Interviewer: A tryptophan on a helix marks the site on our target, a putative sensory transduction regulator from Actinomycetota.

The target sequence is: MSADVVRDYLTANEIEFDELNPGVFSVSLPGEKKLQIAVRLDVGAHALGIHAFVCRKPDENHERVYRWLLERNLRLYGVAFAVDQLGDIYLDGRLPLSAITDEELDRVIGSVLSYADDSFNQILELGFATSIRKEWEWRKLRGEPTANLEAFRGWLESGADPSPN

The starting minibinder, 84 residues long, is: MSESKKEILEEYERAIRRNWPYLKKKKFKNLTIEEAVDLEKKKLKKIIEESETLEEAFDALKEFLGDVLEAEPFLLIYIVDKFE

Modelled complex:
Amino acid sequence: MSADVVRDYLTANEIEFDELNPGVFSVSLPGEKKLQIAVRLDVGAHALGIHAFVCRKPDENHERVYRWLLERNLRLYGVAFAVDQLGDIYLDGRLPLSAITDEELDRVIGSVLSYADDSFNQILELGFATSIRKEWEWRKLRGEPTANLEAFRGWLESGADPSPN
Amino acid sequence: MSESKKEILEEYERAIRRNWPYLKKKKFKNLTIEEAVDLEKKKLKKIIEESETLEEAFDALKEFLGDVLEAEPFLLIYIVDKFE
Repeated sequence: MSADVVRDYLTANEIEFDELNPGVFSVSLPGEKKLQIAVRLDVGAHALGIHAFVCRKPDENHERVYRWLLERNLRLYGVAFAVDQLGDIYLDGRLPLSAITDEELDRVIGSVLSYADDSFNQILELGFATSIRKEWEWRKLRGEPTANLEAFRGWLESGADPSPN
Repeated sequence: MSESKKEILEEYERAIRRNWPYLKKKKFKNLTIEEAVDLEKKKLKKIIEESETLEEAFDALKEFLGDVLEAEPFLLIYIVDKFE
């Protein structure tokens, strides 16, 4: 059964998961930039649904963020960036049940991890610039570590607006 | 409760749900998602209602949010900005 293939794949690759219902898997993938990537794998009647949370609704620059995501979709395998009715950003895709193999699961899961992780800082820089600067200033003022904001140090220290290309 | 404070509680609930695989392991190992949501919303509501200054709210919220901020790094500033 396709659910058994998914379960055996996750187990064999030591990917932590919960099976919330038969054929519904909740997974957390560790990234380098987006440290935890929540993924739901849902074995349906015709396809495996793949839904990975990327980022909450951007605070600003919505047109630039969503356009950037749409342009990246041209080069993605198996999944695409999507926005839900609340504006939250996901990677979403479907894999036909006949294509569920260890090799294809490995390819799709690795792609989801790569796409979410590689896009995270750009999404934050475009869509959360104000929040990033506020947190930087609060941490500097309070003498707190700024390691979590290191990716943005260049434009934070220059005073430049990261929104323009 | 004000509309802004209701929005804060709703956004936090969404943050818990969308990051549940991570948060269950890190923080809520023996709870169901609904138990965790109920518990966390009560705690957050208490912090919002009891903080007298913006700085007090910021410190309390940073401590409270903890591991959630690893998954949602700018949730703290979002909540503080809606704090009235």

What kind of evidence do we have?

Designer: Every structure and outcome here is a computed prediction, untested by experiment. Each design makes one or more changes to the incumbent, the best binder so far.

Interviewer: The binder's A71, on helix 4, only grazes the target's K34. Is A71N likely to strengthen binding?

Designer: No, it probably weakens it. The asparagine rests against the target's Q36 and hydrogen bonds to its backbone, but the binder's E70 and E72 lose their contacts with target L35 and F53. The new bond may come at its neighbours' expense.

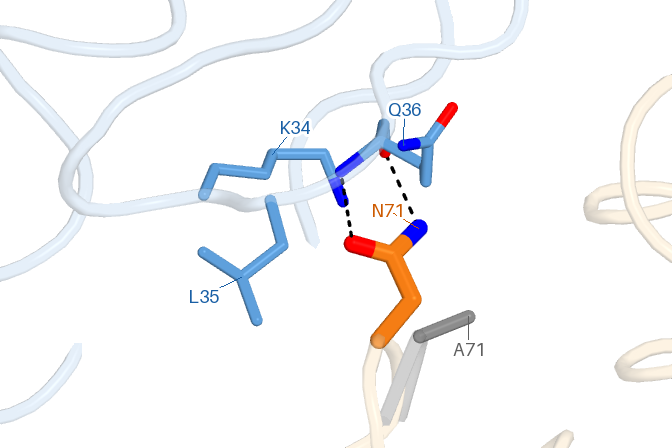
A71N beside target K34, L35 and Q36, with the old side chain gray, the new one orange and target residues blue. Only one of the repeated predictions is pictured each time, with dashes for its possible hydrogen bonds; the text follows the consensus of the predictions, so the two can differ.

Interviewer: Binder R18, on helix 1, touches target F53 and pairs with D88 near the like-charged R56. Binder D59 and D81, on helices 3 and 5, form salt bridges with target R142 and K134. Can I order R18F, D59E and D81W together without worrying about losing binding?

Designer: No, binding likely drops sharply. This design cannot be placed on the target with confidence, so there are no new contacts to interpret. Removing charged partners may contribute, but no single change can be blamed.

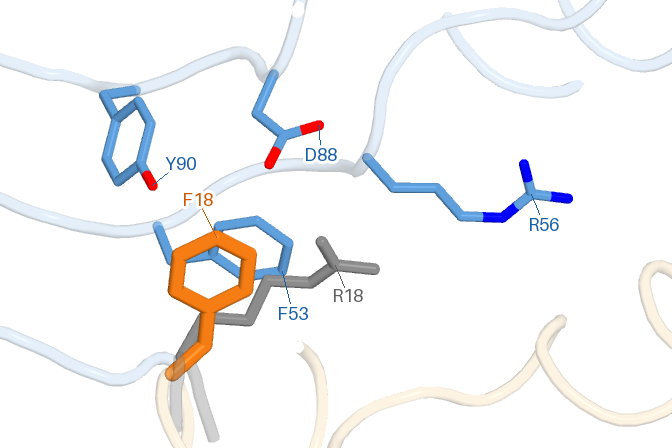
R18F with target F53, R56, D88 and Y90.

Interviewer: Binder Y22, on helix 1, leans on target Q36. Binder D59 pairs with target R142, and I77 on helix 5 lies along target S131, K134 and E135. Does combining Y22T, D59L and I77D reduce affinity?

Designer: Yes, it reduces predicted affinity. The threonine keeps target Q36 and hydrogen bonds to S28, but the leucine hardly reaches R142, and the aspartate, still against S131, sits near the negative E135. The lost salt bridge and new repulsion could both matter.

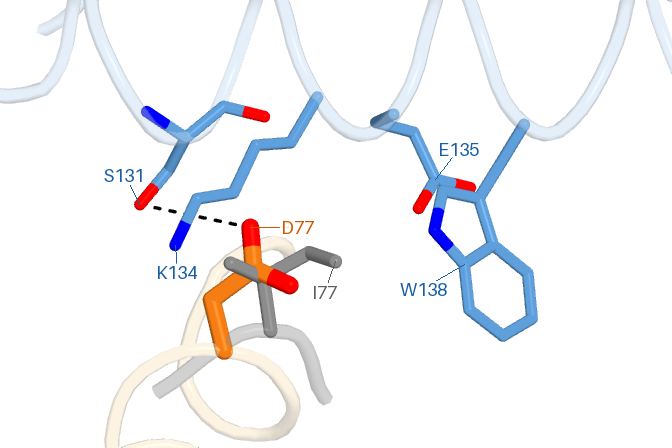
I77D with target S131, K134, E135 and W138.

Interviewer: F74, in a binder loop, contacts target L124, I132 and L149 and makes a backbone hydrogen bond to R56. Suppose F74L is introduced. What happens to binding?

Designer: It likely improves, and this design becomes the incumbent. Leucine settles against target L124 and F128, although the hydrogen bond goes, as does binder R18's salt bridge to target D88. A smaller hydrophobic side chain may fit this patch more easily.

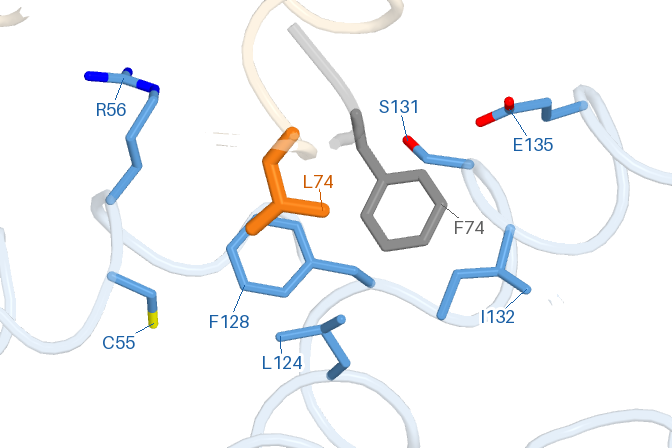
F74L among target R56, L124, F128 and I132.

Interviewer: In the same loop, E72 lies against target F53. Is E72D likely to be harmful to binding?

Designer: Yes, likely very harmful. Aspartate makes no lasting contact with the target. It has the same charge but is one carbon shorter, which suggests that reach matters here.

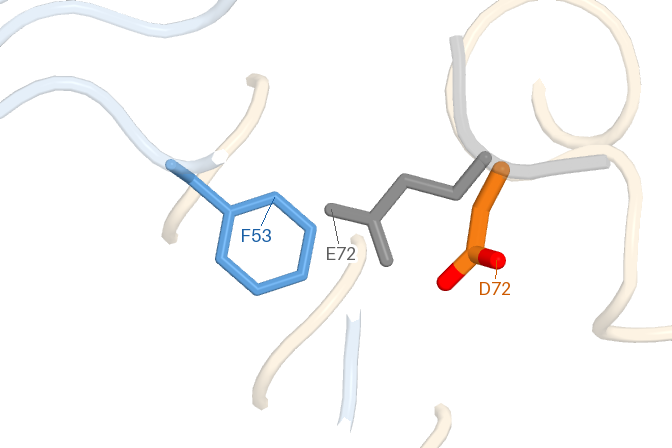
E72D beside target F53.

Interviewer: L54, on binder helix 3, has no consistent target contact. Is the L54K variant a weaker or stronger partner?

Designer: Apparently neither, by prediction, so the incumbent stays. Lysine reaches the target's tryptophan, W138, and contacts along binder helix 1 rearrange, with no evident net benefit.

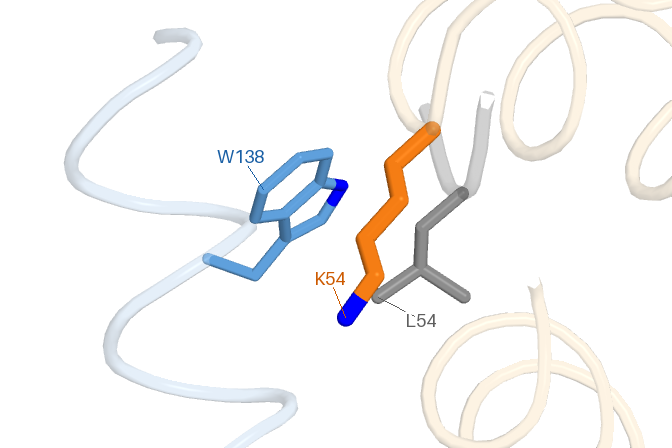
L54K beside target W138.

Interviewer: N19, on binder helix 1, just brushes target A38. Is N19F likely to strengthen binding?

Designer: No, it probably weakens it, even though the ring meets target Q36, A38 and F53. Other helix 1 contacts shift, and binder W20 loses its hydrogen bond to target D18. The spot may suit something smaller or more polar, but the contacts do not settle it.

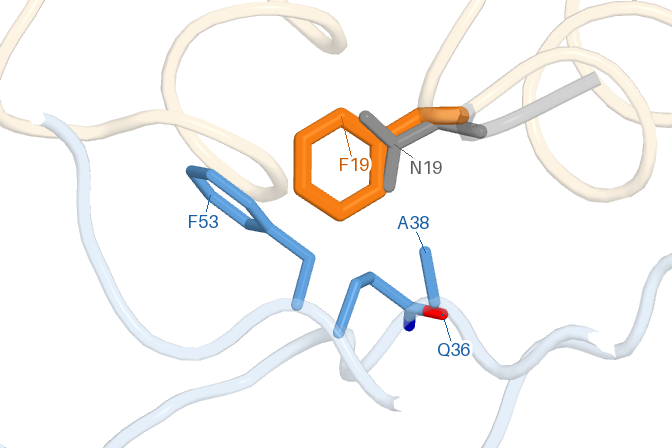
N19F with target Q36, A38 and F53.

Interviewer: Back to binder E72, against target F53. Can I order E72L without worrying about losing binding?

Designer: No, binding likely drops. Leucine fails to hold the contact with F53, and binder D81 loses its salt bridge to target K134. An aromatic neighbour does not guarantee that a hydrophobic replacement fits. Like aspartate, leucine may lack glutamate's reach.

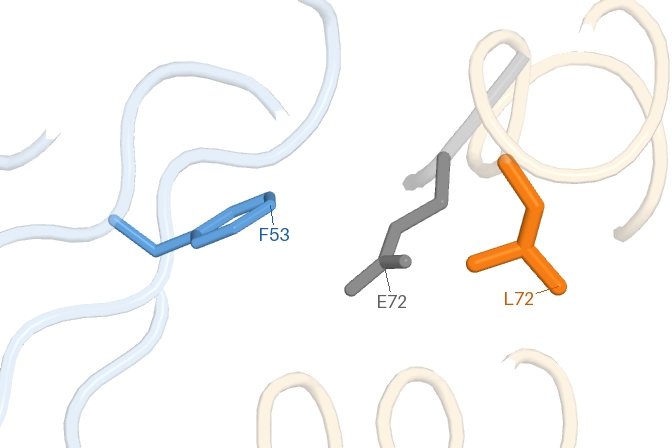
E72L beside target F53.

Interviewer: F58, on binder helix 3, rests on target W138. Does F58M reduce the binder's affinity?

Designer: No, it leaves predicted affinity about as is, and the incumbent keeps F58. Methionine also lies against the tryptophan, so a flexible hydrophobic chain seems able to stand in for the ring.

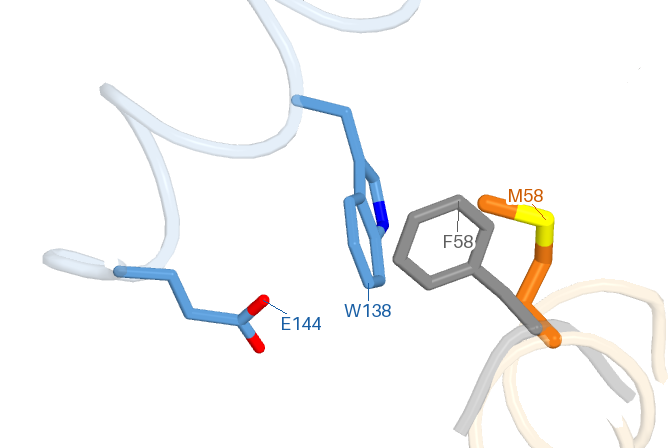
F58M with target W138 and E144.

Interviewer: Binder D59 forms its salt bridge with target R142 close to the target's negative E144. Suppose D59N is introduced. What happens to binding?

Designer: Probably little change at all, so D59 stays. Asparagine hydrogen bonds to R142. Relief from the nearby negative charge may offset the loss of the salt bridge.

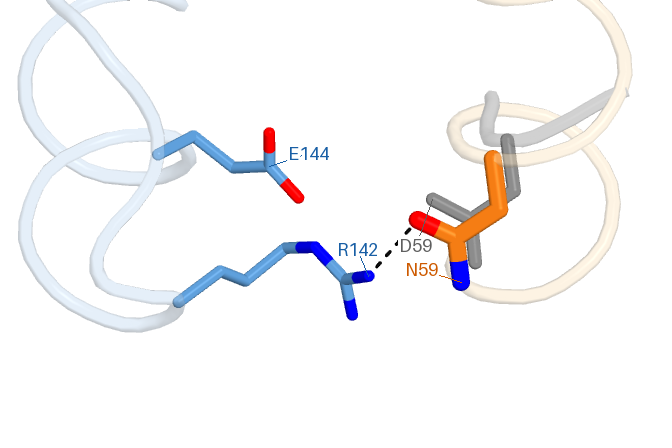
D59N with target R142 and E144.

Interviewer: In the incumbent, Y22 and A71 both touch target Q36, and E72 touches target F53. Is combining Y22S, A71V and E72S likely to be harmful?

Designer: Yes, likely very harmful. Valine keeps the Q36 contact, but binder S22 only skims the target and S72 has no stable contact. Both serines may be too short. That fits the other changes at position 72, though this design cannot apportion the blame.

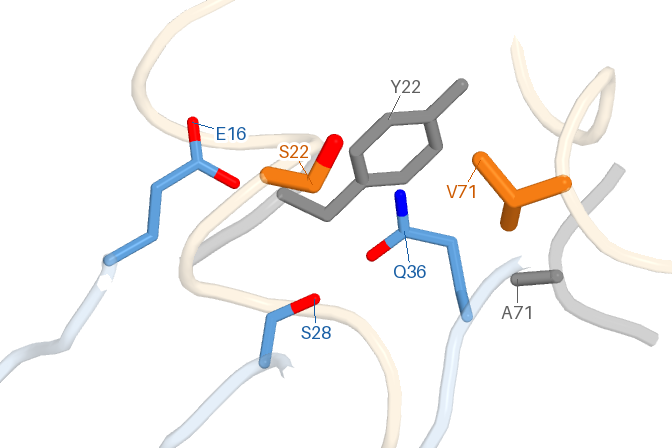
Y22S and A71V with target E16, S28 and Q36.

Interviewer: On binder helix 1, E11 sits near the target's like-charged D88, and R18 touches target F53. On helix 3, K62 pairs with target E144 near the positive R139. Is the variant with E11Y, R18M and K62R a weaker or stronger partner?

Designer: Much weaker, the prediction suggests. Tyrosine meets target R56, methionine keeps F53, and arginine has the same charged neighbours as the lysine. Elsewhere, binder E72 loses target F53 and binder R14 loses target L86. This design alone cannot separate the causes.

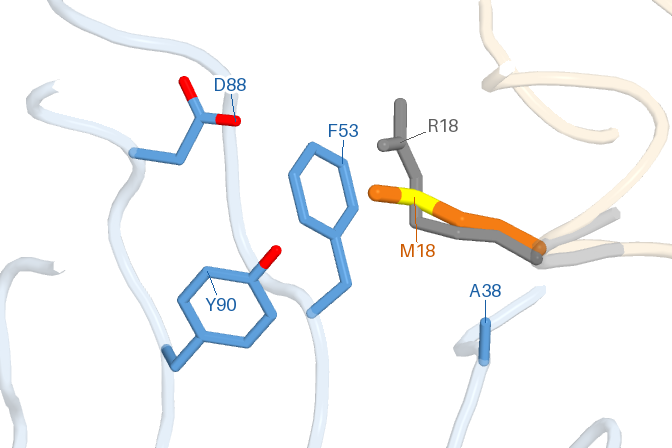
R18M with target A38, F53, D88 and Y90.

Interviewer: E55, on binder helix 3, touches target W138 and forms a salt bridge with R142. Is E55D likely to strengthen binding?

Designer: No, it is probably neutral, and E55 stays. Aspartate gives up the tryptophan but keeps the salt bridge, which may be why shortening is tolerated here.

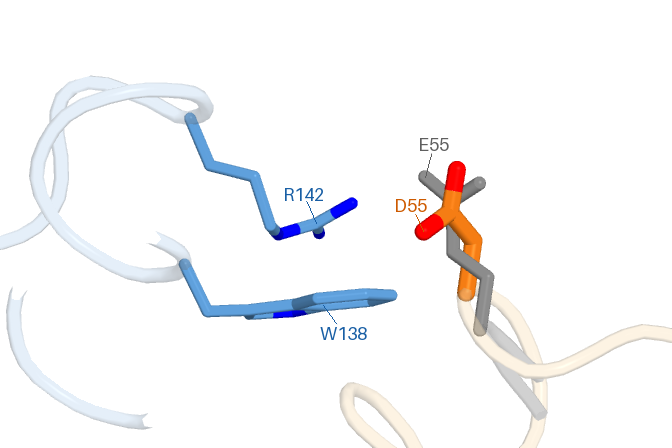
E55D with target W138 and R142.

Interviewer: Binder R18 still rests against target F53. Can I order R18M alone without worrying about losing binding?

Designer: No, binding likely drops steeply. Methionine still touches F53, while binder R14 leaves target L86 and pairs with D88. Arginine's charge or length may matter near that aspartate, but the incumbent's R18 has no salt bridge to lose, so the contacts do not fully explain the drop.

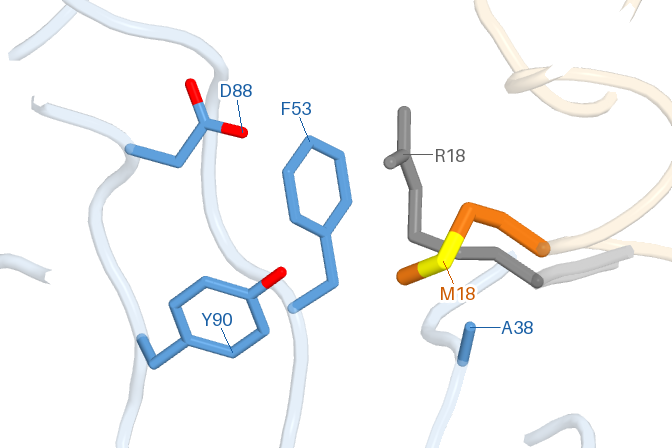
R18M beside target A38, F53, D88 and Y90.

Interviewer: Binder K62 has a salt bridge to target E144 and lies near target R139. Does K62L reduce the binder's affinity?

Designer: No, it raises predicted affinity, and K62L joins F74L in the incumbent. Leucine lies against E144, and binder F58 gains contact with target R142. Removing the repulsion from R139 plausibly outweighs losing the salt bridge.

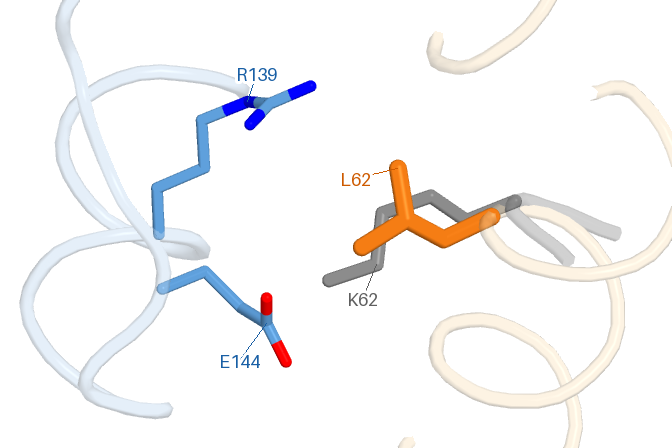
K62L with target R139 and E144.

Interviewer: Binder L54 now touches target W138, while L69 on helix 4 and V80 on helix 5 have no regular target contact. Suppose L54K, L69A and V80L are introduced together. What happens to binding?

Designer: It likely improves, and all three enter the incumbent. Binder K54 and L80 both meet W138, while A69 stays off the interface. Binder R18 regains its salt bridge to target D88, and N19 hydrogen bonds to target Q36. Fuller coverage of the tryptophan may help. L54K alone looks neutral in an earlier incumbent, but nothing isolates the other changes.

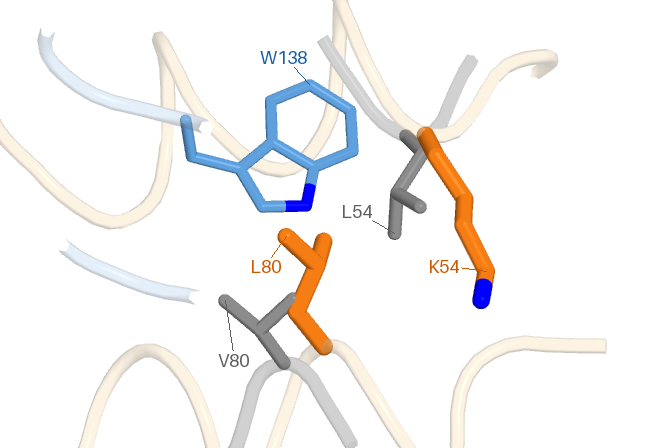
L54K and V80L with target W138.

Interviewer: Binder L62 lies against target E144. Is L62E likely to be harmful to binding?

Designer: Yes, likely very harmful. Glutamate forms a salt bridge with target R139 but sits near the negative E144, mirroring lysine's situation. Either charge meets a like charge here, which may be why leucine fares better than both.

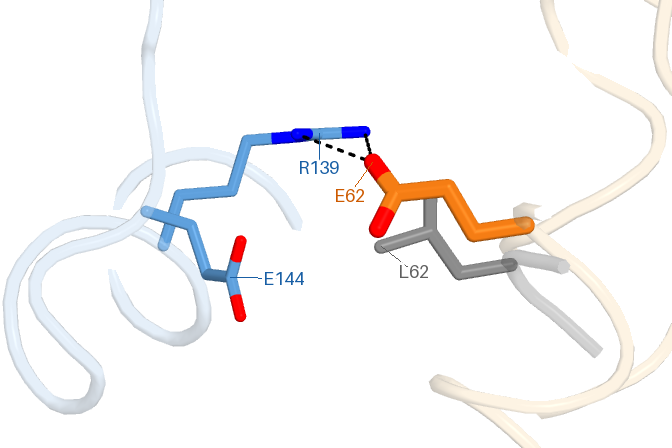
L62E with target R139 and E144.

Interviewer: Binder E55 now rests against target W138 and R142. Is the E55Q variant a weaker or stronger partner?

Designer: Apparently neither, as modelled, so the incumbent stands. Glutamine keeps both contacts and hydrogen bonds to R142, suggesting that this position does not need a negative charge.

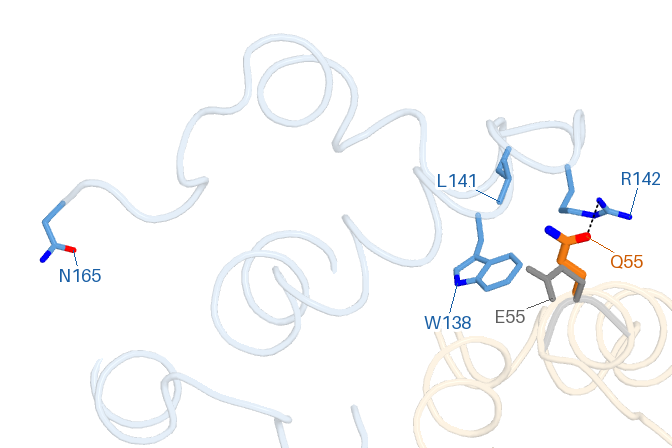
E55Q with target W138, L141, R142 and N165.

Interviewer: Which design comes out best overall?

Designer: The one carrying L54K, K62L, L69A, F74L and V80L. It is predicted to be a far better binder than the starting design, and its interface is modelled with confidence.

Its sequence is: MSESKKEILEEYERAIRRNWPYLKKKKFKNLTIEEAVDLEKKKLKKIIEESETKEEAFDALLEFLGDVAEAEPLLLIYILDKFE

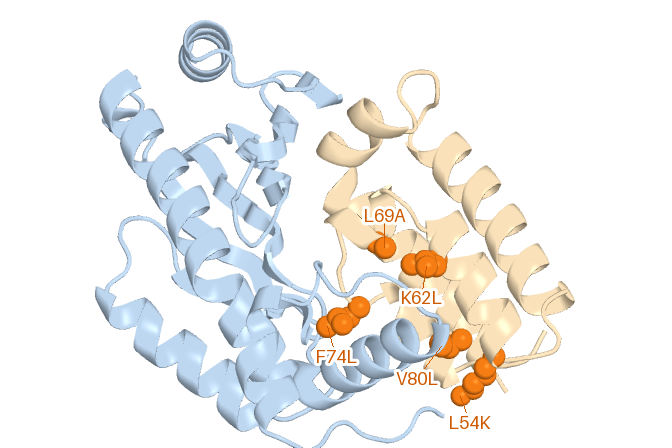
The whole final complex, with the target pale blue, the binder pale orange and side chains that differ from the start as orange spheres.

Interviewer: So what does this target want from a binder?

Designer: The predictions favor side chains with substantial hydrocarbon surface around target W138, supplied by binder K54, E55, F58, I77 and L80, with methionine serving about equally at 58. They prefer leucine to phenylalanine at binder position 74, against target F128 and I132, and an uncharged leucine at 62, between target R139 and E144. Facing target R142, binder positions 55 and 59 each accept an acid or an amide.

Along the target's strands, the predictions favor keeping the binder's long, charged R18 and E72 against target F53, with the arginine also able to pair with D88. Binder N19, Y22 and A71 gather around target Q36.

They argue against a charge at binder position 62, a shorter side chain at 72, methionine at 18, phenylalanine at 19 and asparagine at 71. Those last two add contacts of their own yet lower predicted binding, so judge each new contact alongside what happens to the rest of the interface.